A nanobody on the VapC9 PIN-like domain: side chains at a helical surface

One leucine of the target stands out at this site: it sits on a helix, and a phenylalanine, an alanine, a methionine, a valine and a threonine of the binder all pack against it. The target is the VapC9 PIN-like domain-containing protein from Archaea, and the binder is a nanobody, a single antibody domain that makes its contacts mostly through three loops, CDR1, CDR2 and CDR3. Both the structures and the binding outcomes here are computed from models of the two proteins together; none is measured.

Target sequence: MQKVLVDTCGWVAIVEAGLHLDQELSNLVGTFELVLLKSVEEELQEIQAQRAGTLLLDLLEKKSIQGEPPADAGNHTDDHLLALAKENSWPVITVDTGLKQRLVETGCQVIEVAQRRRLRMLK

Starting binder sequence: QVQLQESGGGSVQAGGSLTLSCAASGYTPAISFMGWFRQAPGKENEGVAAIMDSLDVTTYADSVKGRFTISRDNAKDTVYLRMNSLKPEDTAIYYCASIILRVRSLSREVYWGQGTQVTVSS

Backbone model:
């Protein structure tokens, strides 16, 4: 079972694209489990200030498990994602160019949202 | 822009059933998820149920779990809320909403229907 980290913008991009997440992600990594970091959850909370947005987190929690950063990871969400991806060799779904560059430089796998409602592994 | 039309509301005795429908129209294919919300007199708007096809998930408020079922017919662009075992506490105006997320601004847009009244008498 492959653990997969998802950045805040990664979640929003997946949902905005309307891609078939189970099919697309399983084609890349096989059986998987999505990890919703607390810091990512907090950023998504800011997006869902109204009750409609509250249902967003409820939906995403049905699709993921909760995760916590390592104690020494700092305070920024990008640092949390990088630390966990490096320590565990977990791929990260993101569309943030800066985070992608940091992940690649660290030797971590990146999954990006591609055109035509697809996911692909950055190589 | 998305336009939403609810139907199926009305009056029913406690223990009864109703099915609400919400038909979506317009040229915005980027609806991220749809849901039902309700507002009872003197209370805040409350999320009732939501469905997101891309993730194949649904969710429900604790107060309606086991009694309400949300579903979607993609061929008709229609979302349903089947409400069973209705209680007087379920009396409210029920609103359909479509929610669109925007990755560029990390924001959301919410489109609301006009609402449909559900009244449950004891």
């Amino acid at each position: 079972m492959q653990k997969v980290l998802v950045d805040t913008c990664g979640w929003v991009a997946i949902v905005e694209a309307g891609l078939h997440l189970d099919q697309e992600l399983s084609n890349l990594v096989g059986t998987f489990e999505l990890v919703l970091l607390k810091s990512v959850e907090e950023e998504l909370q800011e997006i869902q200030a109204q009750r409609a947005g509250t249902l967003l987190l409820d939906l995403l929690e049905k699709k993921s498990i909760q995760g916590e950063p390592p104690a020494d990871a700092g305070n920024h969400t990008d640092d949390h994602l990088l630390a966990l991806a490096k320590e565990n060799s977990w791929p990260v779904i993101t569309v943030d160019t800066g985070l992608k560059q940091r992940l690649v430089e660290t030797g971590c796998q990146v999954i990006e949202v591609a055109q035509r409602r697809r996911l692909r592994m950055l190589k | 822009q998305v336009q939403l039309q609810e139907s199926g509301g009305g009056s029913v005795q406690a223990g009864g059933s109703l099915t609400l429908s919400c038909a979506a129209s317009g040229y915005t294919p980027a609806i991220s998820f749809m849901g039902w919300f309700r507002q009872a007199p003197g209370k805040e708007n409350e999320g009732v149920a939501a469905i997101m096809d891309s993730l194949d998930v649904t969710t429900y408020a604790d107060s309606v779990k086991g009694r309400f079922t949300i579903s979607r017919d993609n061929a008709k662009d229609t979302v349903y809320l089947r409400m069973n075992s209705l209680k007087p506490e379920d009396t409210a105006i029920y609103y359909c909403a479509s929610i669109i997320l925007r990755v560029r601004s990390l924001s959301r847009e919410v489109y609301w229907g006009q609402g449909t009244q559900v009244t449950v008498s004891s």

Residues are numbered sequentially along each chain, not by an antibody scheme. The leucine is target L59. Around it lie V12, V15, I47 and L56, also on helices, which makes much of the site greasy. The rim is more polar, with R51 in a loop and D58, K62 and K63 on a helix. In the starting design, F33 from CDR1 and M52 and V57 from CDR2 cover the L59 side, while L101, V103 and L106 from CDR3 cover V12 and its neighbours. Each mutant below is compared with the working design, the best found up to that point.

The first mutant carries L106V. In the starting design, binder L106 in CDR3 packs on target C9, V12 and I47. For L106V, predicted binding to the target is lower, so the starting design remains the working design. V106 keeps only the contact with I47. Valine is shorter than leucine, and probably fills this greasy spot less well.

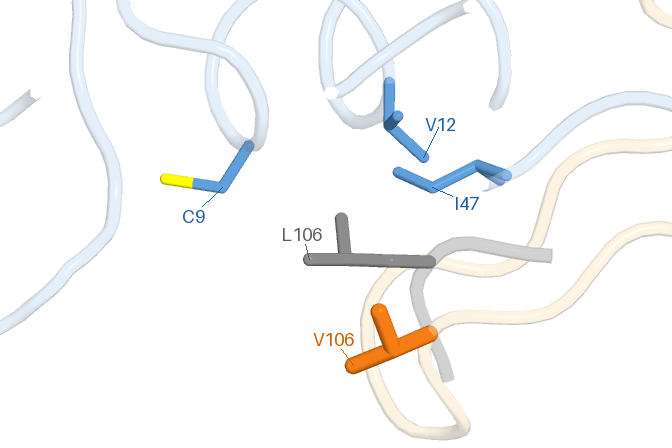
Close-up of L106V, with the old side chain in gray, the new one in orange and target residues C9, V12 and I47 in blue. Dashes in these pictures mark polar contacts in a single prediction; the description keeps to bonds found in a majority of the models.

Next comes L101G, also in CDR3. L101 packs on target V15 and L56, joining two parts of the nonpolar surface. Per the model, L101G probably lowers affinity for the target by a large margin, and the replacement is dropped. The model gives no reliable placement for this mutant, so its new contacts can't be read. Glycine has no side chain to offer V15 or L56, which is a likely part of the loss.

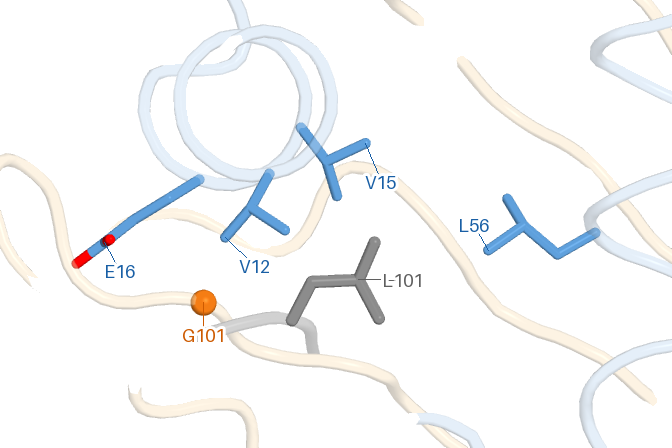
Close-up of L101G, with target residues V12, V15, E16 and L56.

The next mutant combines two replacements, F33W in CDR1 and L55F in CDR2. F33 packs on target L56 and L59; L55 packs on L21 and K63, and its backbone hydrogen-bonds to K63. Carrying F33W and L55F, the binder is predicted to attach to the target far less firmly, and the working design stays as it was. Again the modelled placement is too uncertain to interpret. Both new side chains are larger and may fit poorly, but the pair can't show which one does the harm.

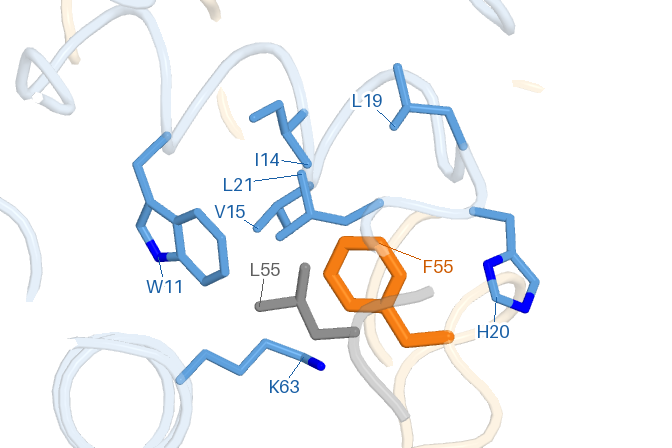
Close-up of L55F, with target residues W11, I14, V15, L19, H20, L21 and K63.

R108M changes a charged CDR3 residue to a nonpolar one. R108 packs on target I47 and Q48. With R108M in place, predicted binding rises by a large margin, and this mutant becomes the working design. M108 now packs on A49 and L56, and L101 gains V12, though a few contacts elsewhere disappear. A likely reason is that an uncharged, flexible side chain suits this largely nonpolar patch better than arginine does.

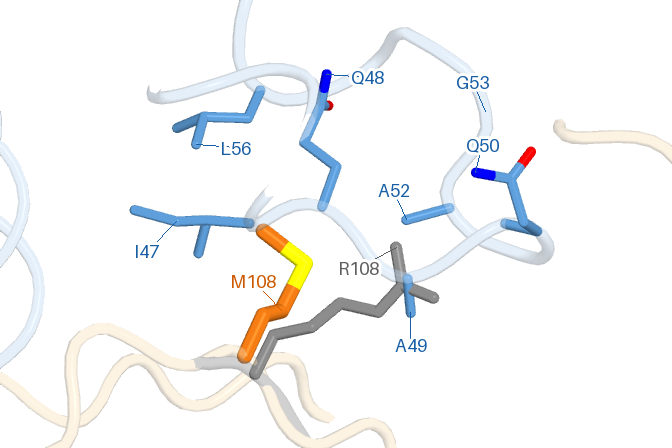
Close-up of R108M, with target residues I47, Q48, A49, Q50, A52, G53 and L56.

Two CDR3 replacements follow together, V103D and M108L. V103 packs on target V12, A13 and E16, and M108 on A49 and L56. The V103D and M108L changes seem to hurt, with a large predicted loss, and neither is kept. No dependable pose is available to show the new contacts. Aspartate would bring a negative charge close to nonpolar V12 and to E16, itself negative, which is a plausible cause. The effect of M108L can't be separated from it.

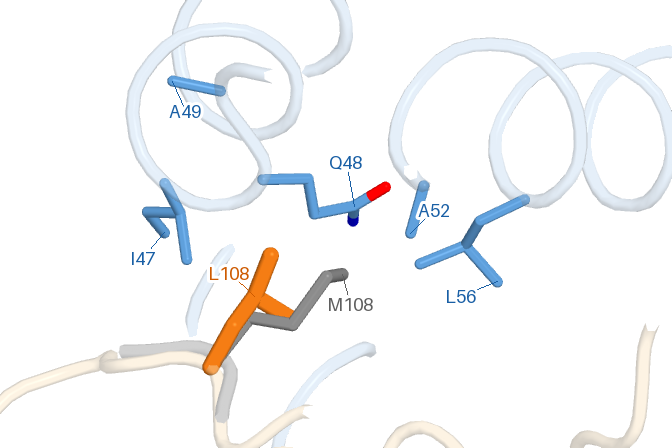
Close-up of M108L, with target residues I47, Q48, A49, A52 and L56.

S54G trims a small polar residue in CDR2. The S54 side chain hydrogen-bonds to the backbone of target I14 and L19, while its own backbone bonds with that of L21. S54G is worth a look, because it is predicted to impair binding to the target, and the working design keeps its serine. G54 retains the backbone bond with L21 but loses the two side-chain bonds. Glycine has no hydroxyl to make them, which probably explains the loss.

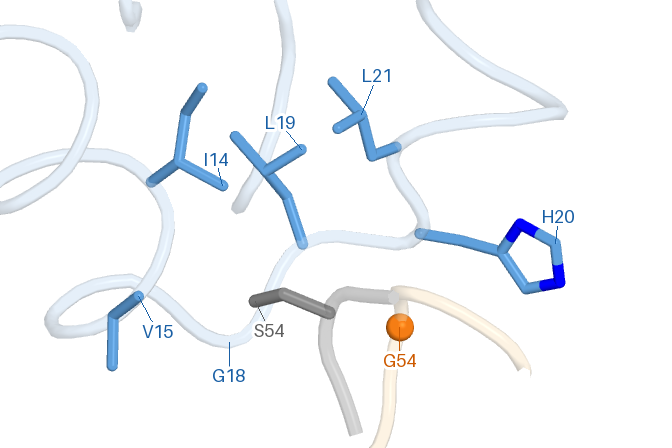
Close-up of S54G, with target residues I14, V15, G18, L19, H20 and L21.

L101M returns to the middle of CDR3, where L101 now packs on target V12 and V15. For L101M, predicted binding to the target is lower, and leucine stays. Yet M101 keeps both contacts and adds L56, while M108 loses its own contact with L56. The contact list doesn't explain the result. One possibility is that methionine, being more flexible, pays more to be held still.

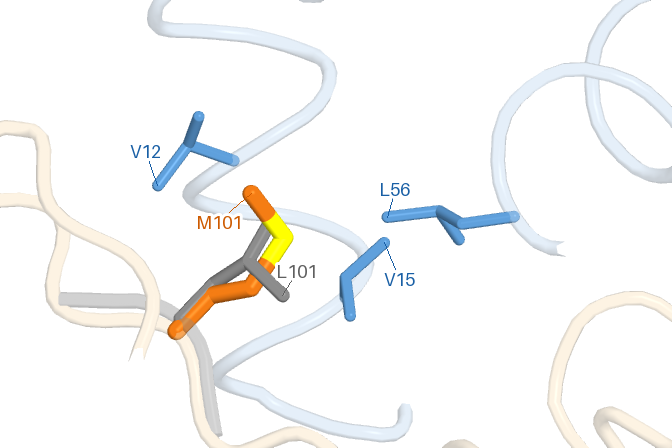
Close-up of L101M, with target residues V12, V15 and L56.

The next mutant pairs M52I in CDR2 with V103A in CDR3. M52 packs on target V15 and L59; V103 packs on V12, A13 and E16. Per the model, M52I and V103A together probably boost affinity for the target, and both enter the working design. I52 keeps the contacts of M52. A103 keeps V12 and A13, and its backbone now hydrogen-bonds to E16. The smaller alanine may let the loop sit closer, but the gain belongs to the pair.

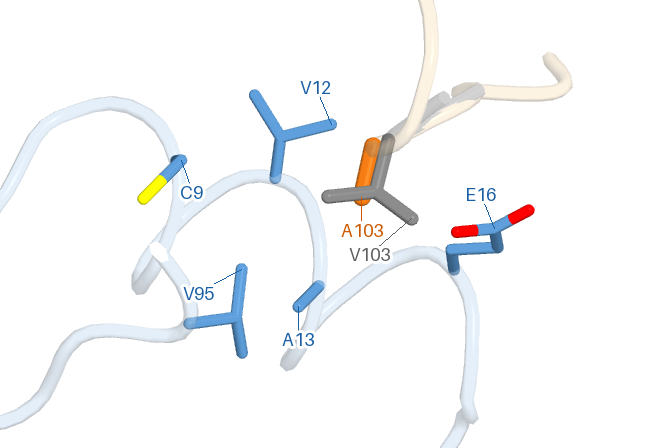
Close-up of V103A, with target residues C9, V12, A13, E16 and V95.

L55Y tests a large aromatic residue in CDR2. L55 packs on target L21 and K63, with a backbone hydrogen bond to K63. Carrying L55Y, the binder is predicted to attach to the target far less firmly, so L55 is retained. Y55 packs on H20 instead, and the contacts with L21 and K63 are gone. F33 also loses L59. Tyrosine is probably too big for the place leucine occupies.

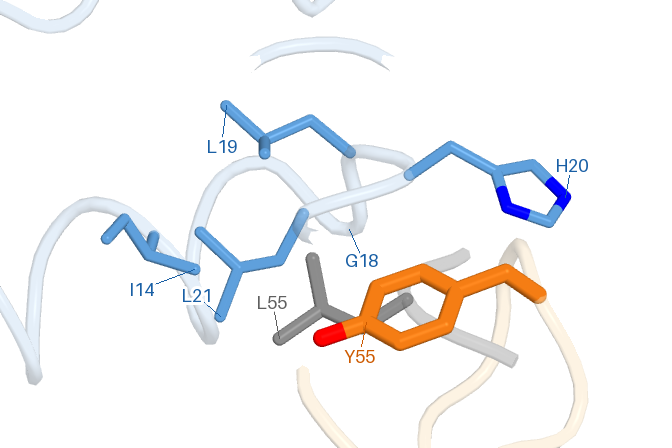
Close-up of L55Y, the old binder laid onto the new pose, with target residues I14, G18, L19, H20 and L21.

P29D lies in CDR1, at the edge of the interface, where P29 makes no steady contact with the target. With P29D in place, predicted binding rises, and the mutant becomes the working design. D29 comes only marginally within reach of target R117. Their opposite charges may attract each other, but so slight a contact makes this a tentative explanation.

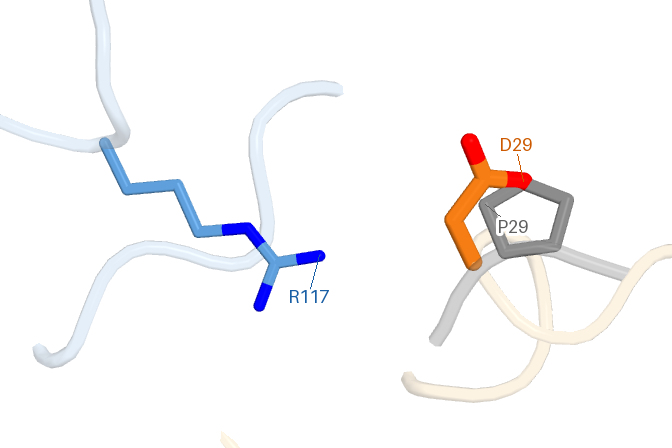
Close-up of P29D, with target residue R117.

I52E puts a charge in CDR2 where I52 packs on target V15 and L59. The I52E change seems to hurt, with a large predicted loss, and the isoleucine stays. E52 still packs on both V15 and L59, so contact alone isn't enough. Burying a negative charge against two nonpolar side chains is likely to be costly.

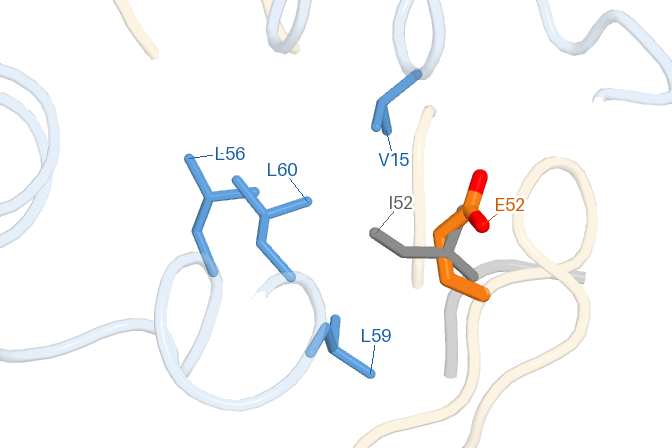
Close-up of I52E, with target residues V15, L56, L59 and L60.

A103G removes the last side-chain carbon at this CDR3 position. A103 packs on target V12 and A13, and its backbone hydrogen-bonds to E16. A103G is worth a look, because it isn't predicted to move binding to the target appreciably; the working design keeps alanine. G103 keeps the backbone bond to E16 but loses the packing on V12 and A13. Those small contacts probably contribute little.

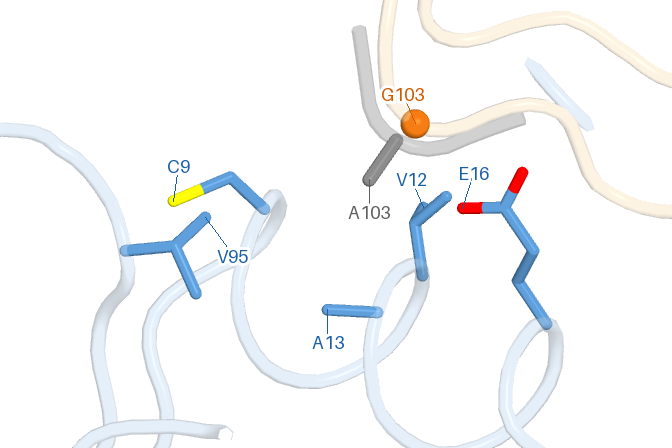
Close-up of A103G, with target residues C9, V12, A13, E16 and V95.

The following mutant joins A50V in CDR2 with E109K in CDR3. A50 packs on target L55, and E109 lies at the margin of R51. For A50V and E109K, predicted binding to the target is far lower, and both are set aside. V50 still packs on L55, but K109 has no steady contact, and F33 loses L56 and L59. Exchanging a negative charge for a positive one near R51 may contribute, though the two effects can't be told apart.

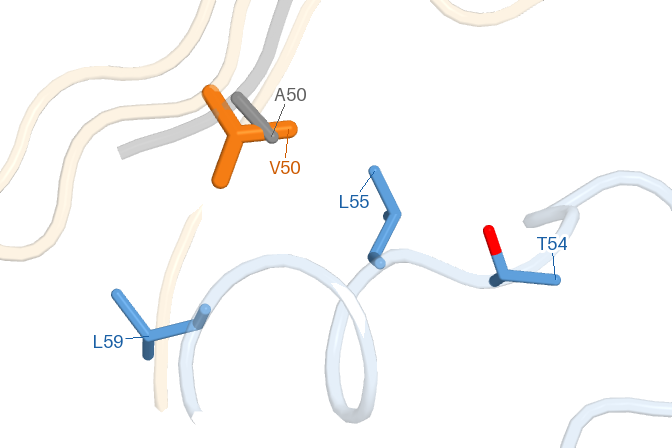
Close-up of A50V, with target residues T54, L55 and L59.

I52L and M108E are tried together. I52 packs on target V15 and L59. M108 packs on I47, R51, T54 and L56, with a backbone hydrogen bond to Q50. Per the model, I52L and M108E probably lower affinity for the target by a large margin, and the working design is unchanged. L52 keeps both of its contacts, while E108 keeps only I47 and T54. A charge beside nonpolar I47 is a likely problem, but I52L may share the blame.

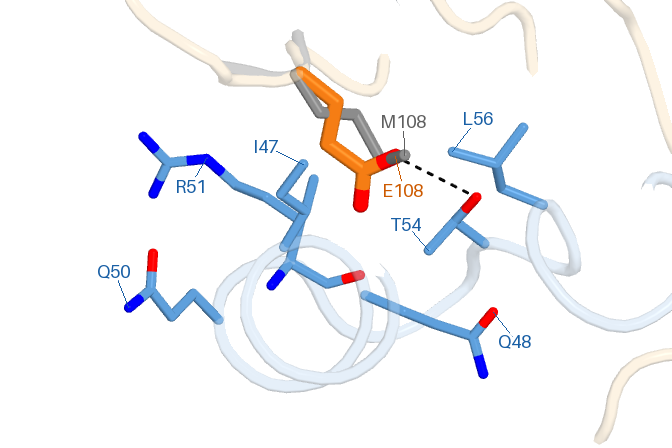
Close-up of M108E, with target residues I47, Q48, Q50, R51, T54 and L56.

T58V exchanges a polar side chain for a nonpolar one of similar size in CDR2. T58 touches the target through a backbone hydrogen bond to K62. Carrying T58V, the binder is predicted to attach with about equal firmness, and threonine is kept. V58 only grazes L59 and K62, and the backbone bond is no longer seen. That bond is probably worth little here.

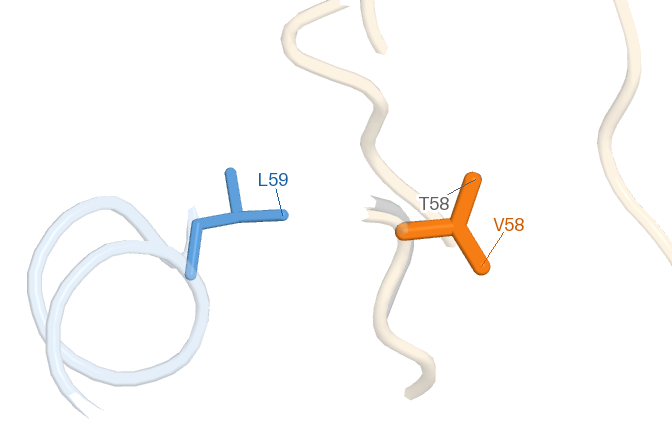
Close-up of T58V, with target residue L59.

I52Y tries a large aromatic side chain where I52 packs on target V15 and L59. With I52Y in place, predicted binding falls by a large margin, and I52 stays. Y52 still packs on L59 and its side chain hydrogen-bonds to the backbone of L55, but V15 is lost. The whole pose shifts, and F33 gives up L56 and L59. Tyrosine is probably too large here, and one new hydrogen bond doesn't make up for the displacement.

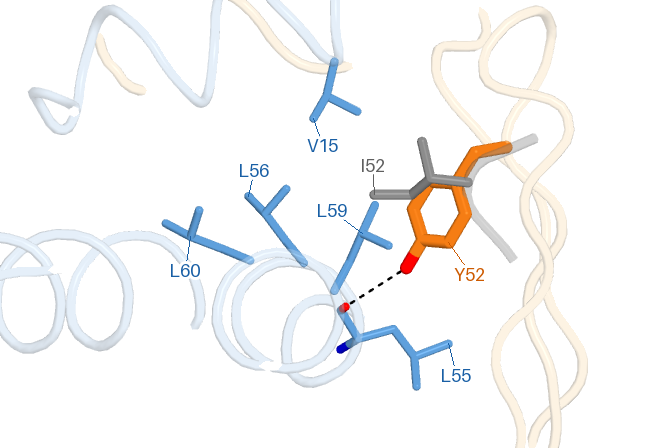
Close-up of I52Y, with target residues V15, L55, L56, L59 and L60.

T59R places a long, positive side chain in CDR2. T59 packs on target L55, D58 and L59. The T59R change seems to hurt, with a large predicted loss, and threonine remains. R59 forms a salt bridge with D58 and still packs on L59, but contact with L55 goes, and F37 loses G53 and T54. Arginine's bulk probably disturbs the surrounding fit more than the salt bridge repays.

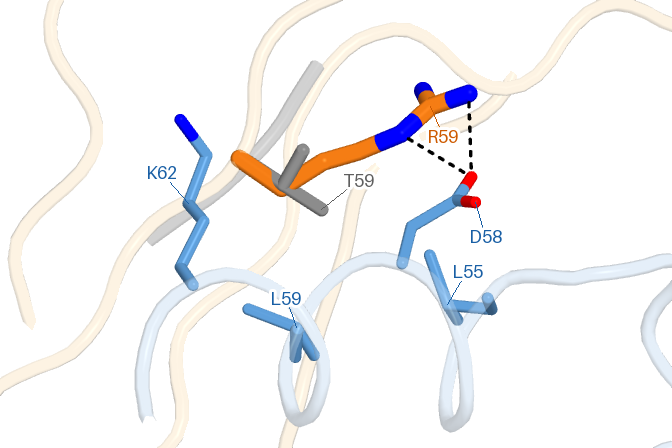
Close-up of T59R, with target residues L55, D58, L59 and K62.

S54I returns to the serine of CDR2, which in this working design packs on target G18. S54I is worth a look, because it is predicted to impair binding to the target, so serine stays. I54 packs on G18 and adds L19, so the contacts don't explain the loss. Isoleucine, like glycine, lacks serine's hydroxyl, which may matter, though no side-chain hydrogen bond is modelled for S54 in this pose.

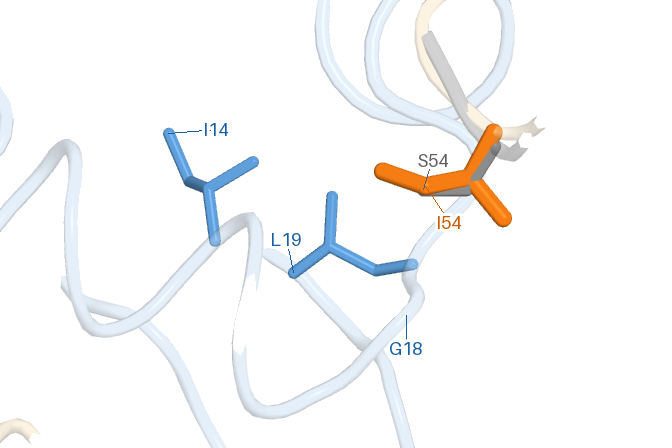
Close-up of S54I, with target residues I14, G18 and L19.

The best design overall is therefore the one that carries R108M, M52I, V103A and P29D. Its predicted binding is far stronger than that of the starting design, and its modelled interface is confident.

Final binder sequence: QVQLQESGGGSVQAGGSLTLSCAASGYTDAISFMGWFRQAPGKENEGVAAIIDSLDVTTYADSVKGRFTISRDNAKDTVYLRMNSLKPEDTAIYYCASIILRARSLSMEVYWGQGTQVTVSS

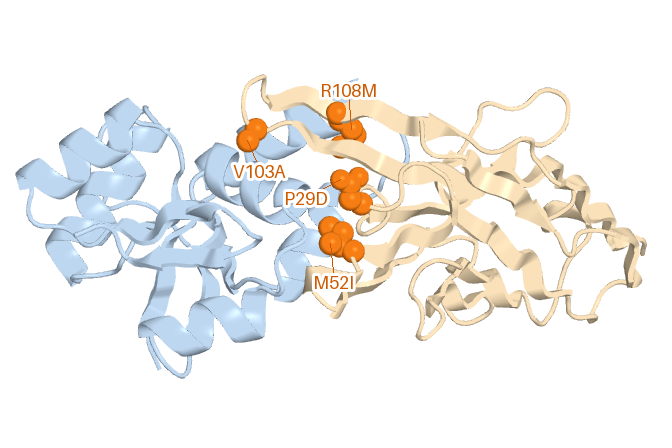
The whole final complex, with the target in pale blue, the binder in pale orange and the side chains that differ from the start as orange spheres.

What does this target want from a binder? The predictions favor nonpolar side chains of the right size over the V12, V15, L56 and L59 surface. Position 101 wants leucine: glycine does badly and even methionine loses ground. Position 106 favors leucine over valine. Position 52 suits isoleucine, with glutamate and tyrosine both strongly disfavored; leucine was tried only beside M108E, so its own effect is unknown. Position 55 wants leucine rather than tyrosine, and phenylalanine looks doubtful, though it was tested only with F33W.

At position 108, methionine is strongly favored over arginine, while leucine and glutamate appear only in losing pairs. Position 103 tolerates a small residue, alanine or glycine, and aspartate there is suspect. Position 54 prefers serine to both glycine and isoleucine, and position 59 prefers compact threonine to arginine. Position 58 accepts threonine or valine. At the edge, aspartate at 29 is favored, perhaps through target R117.

The predictions advise against charge on the greasy centre and against bulk where a compact residue already fits. They also warn against judging a replacement by its new contacts alone: E52 keeps its packing and R59 gains a salt bridge, yet both are predicted to bind far less well.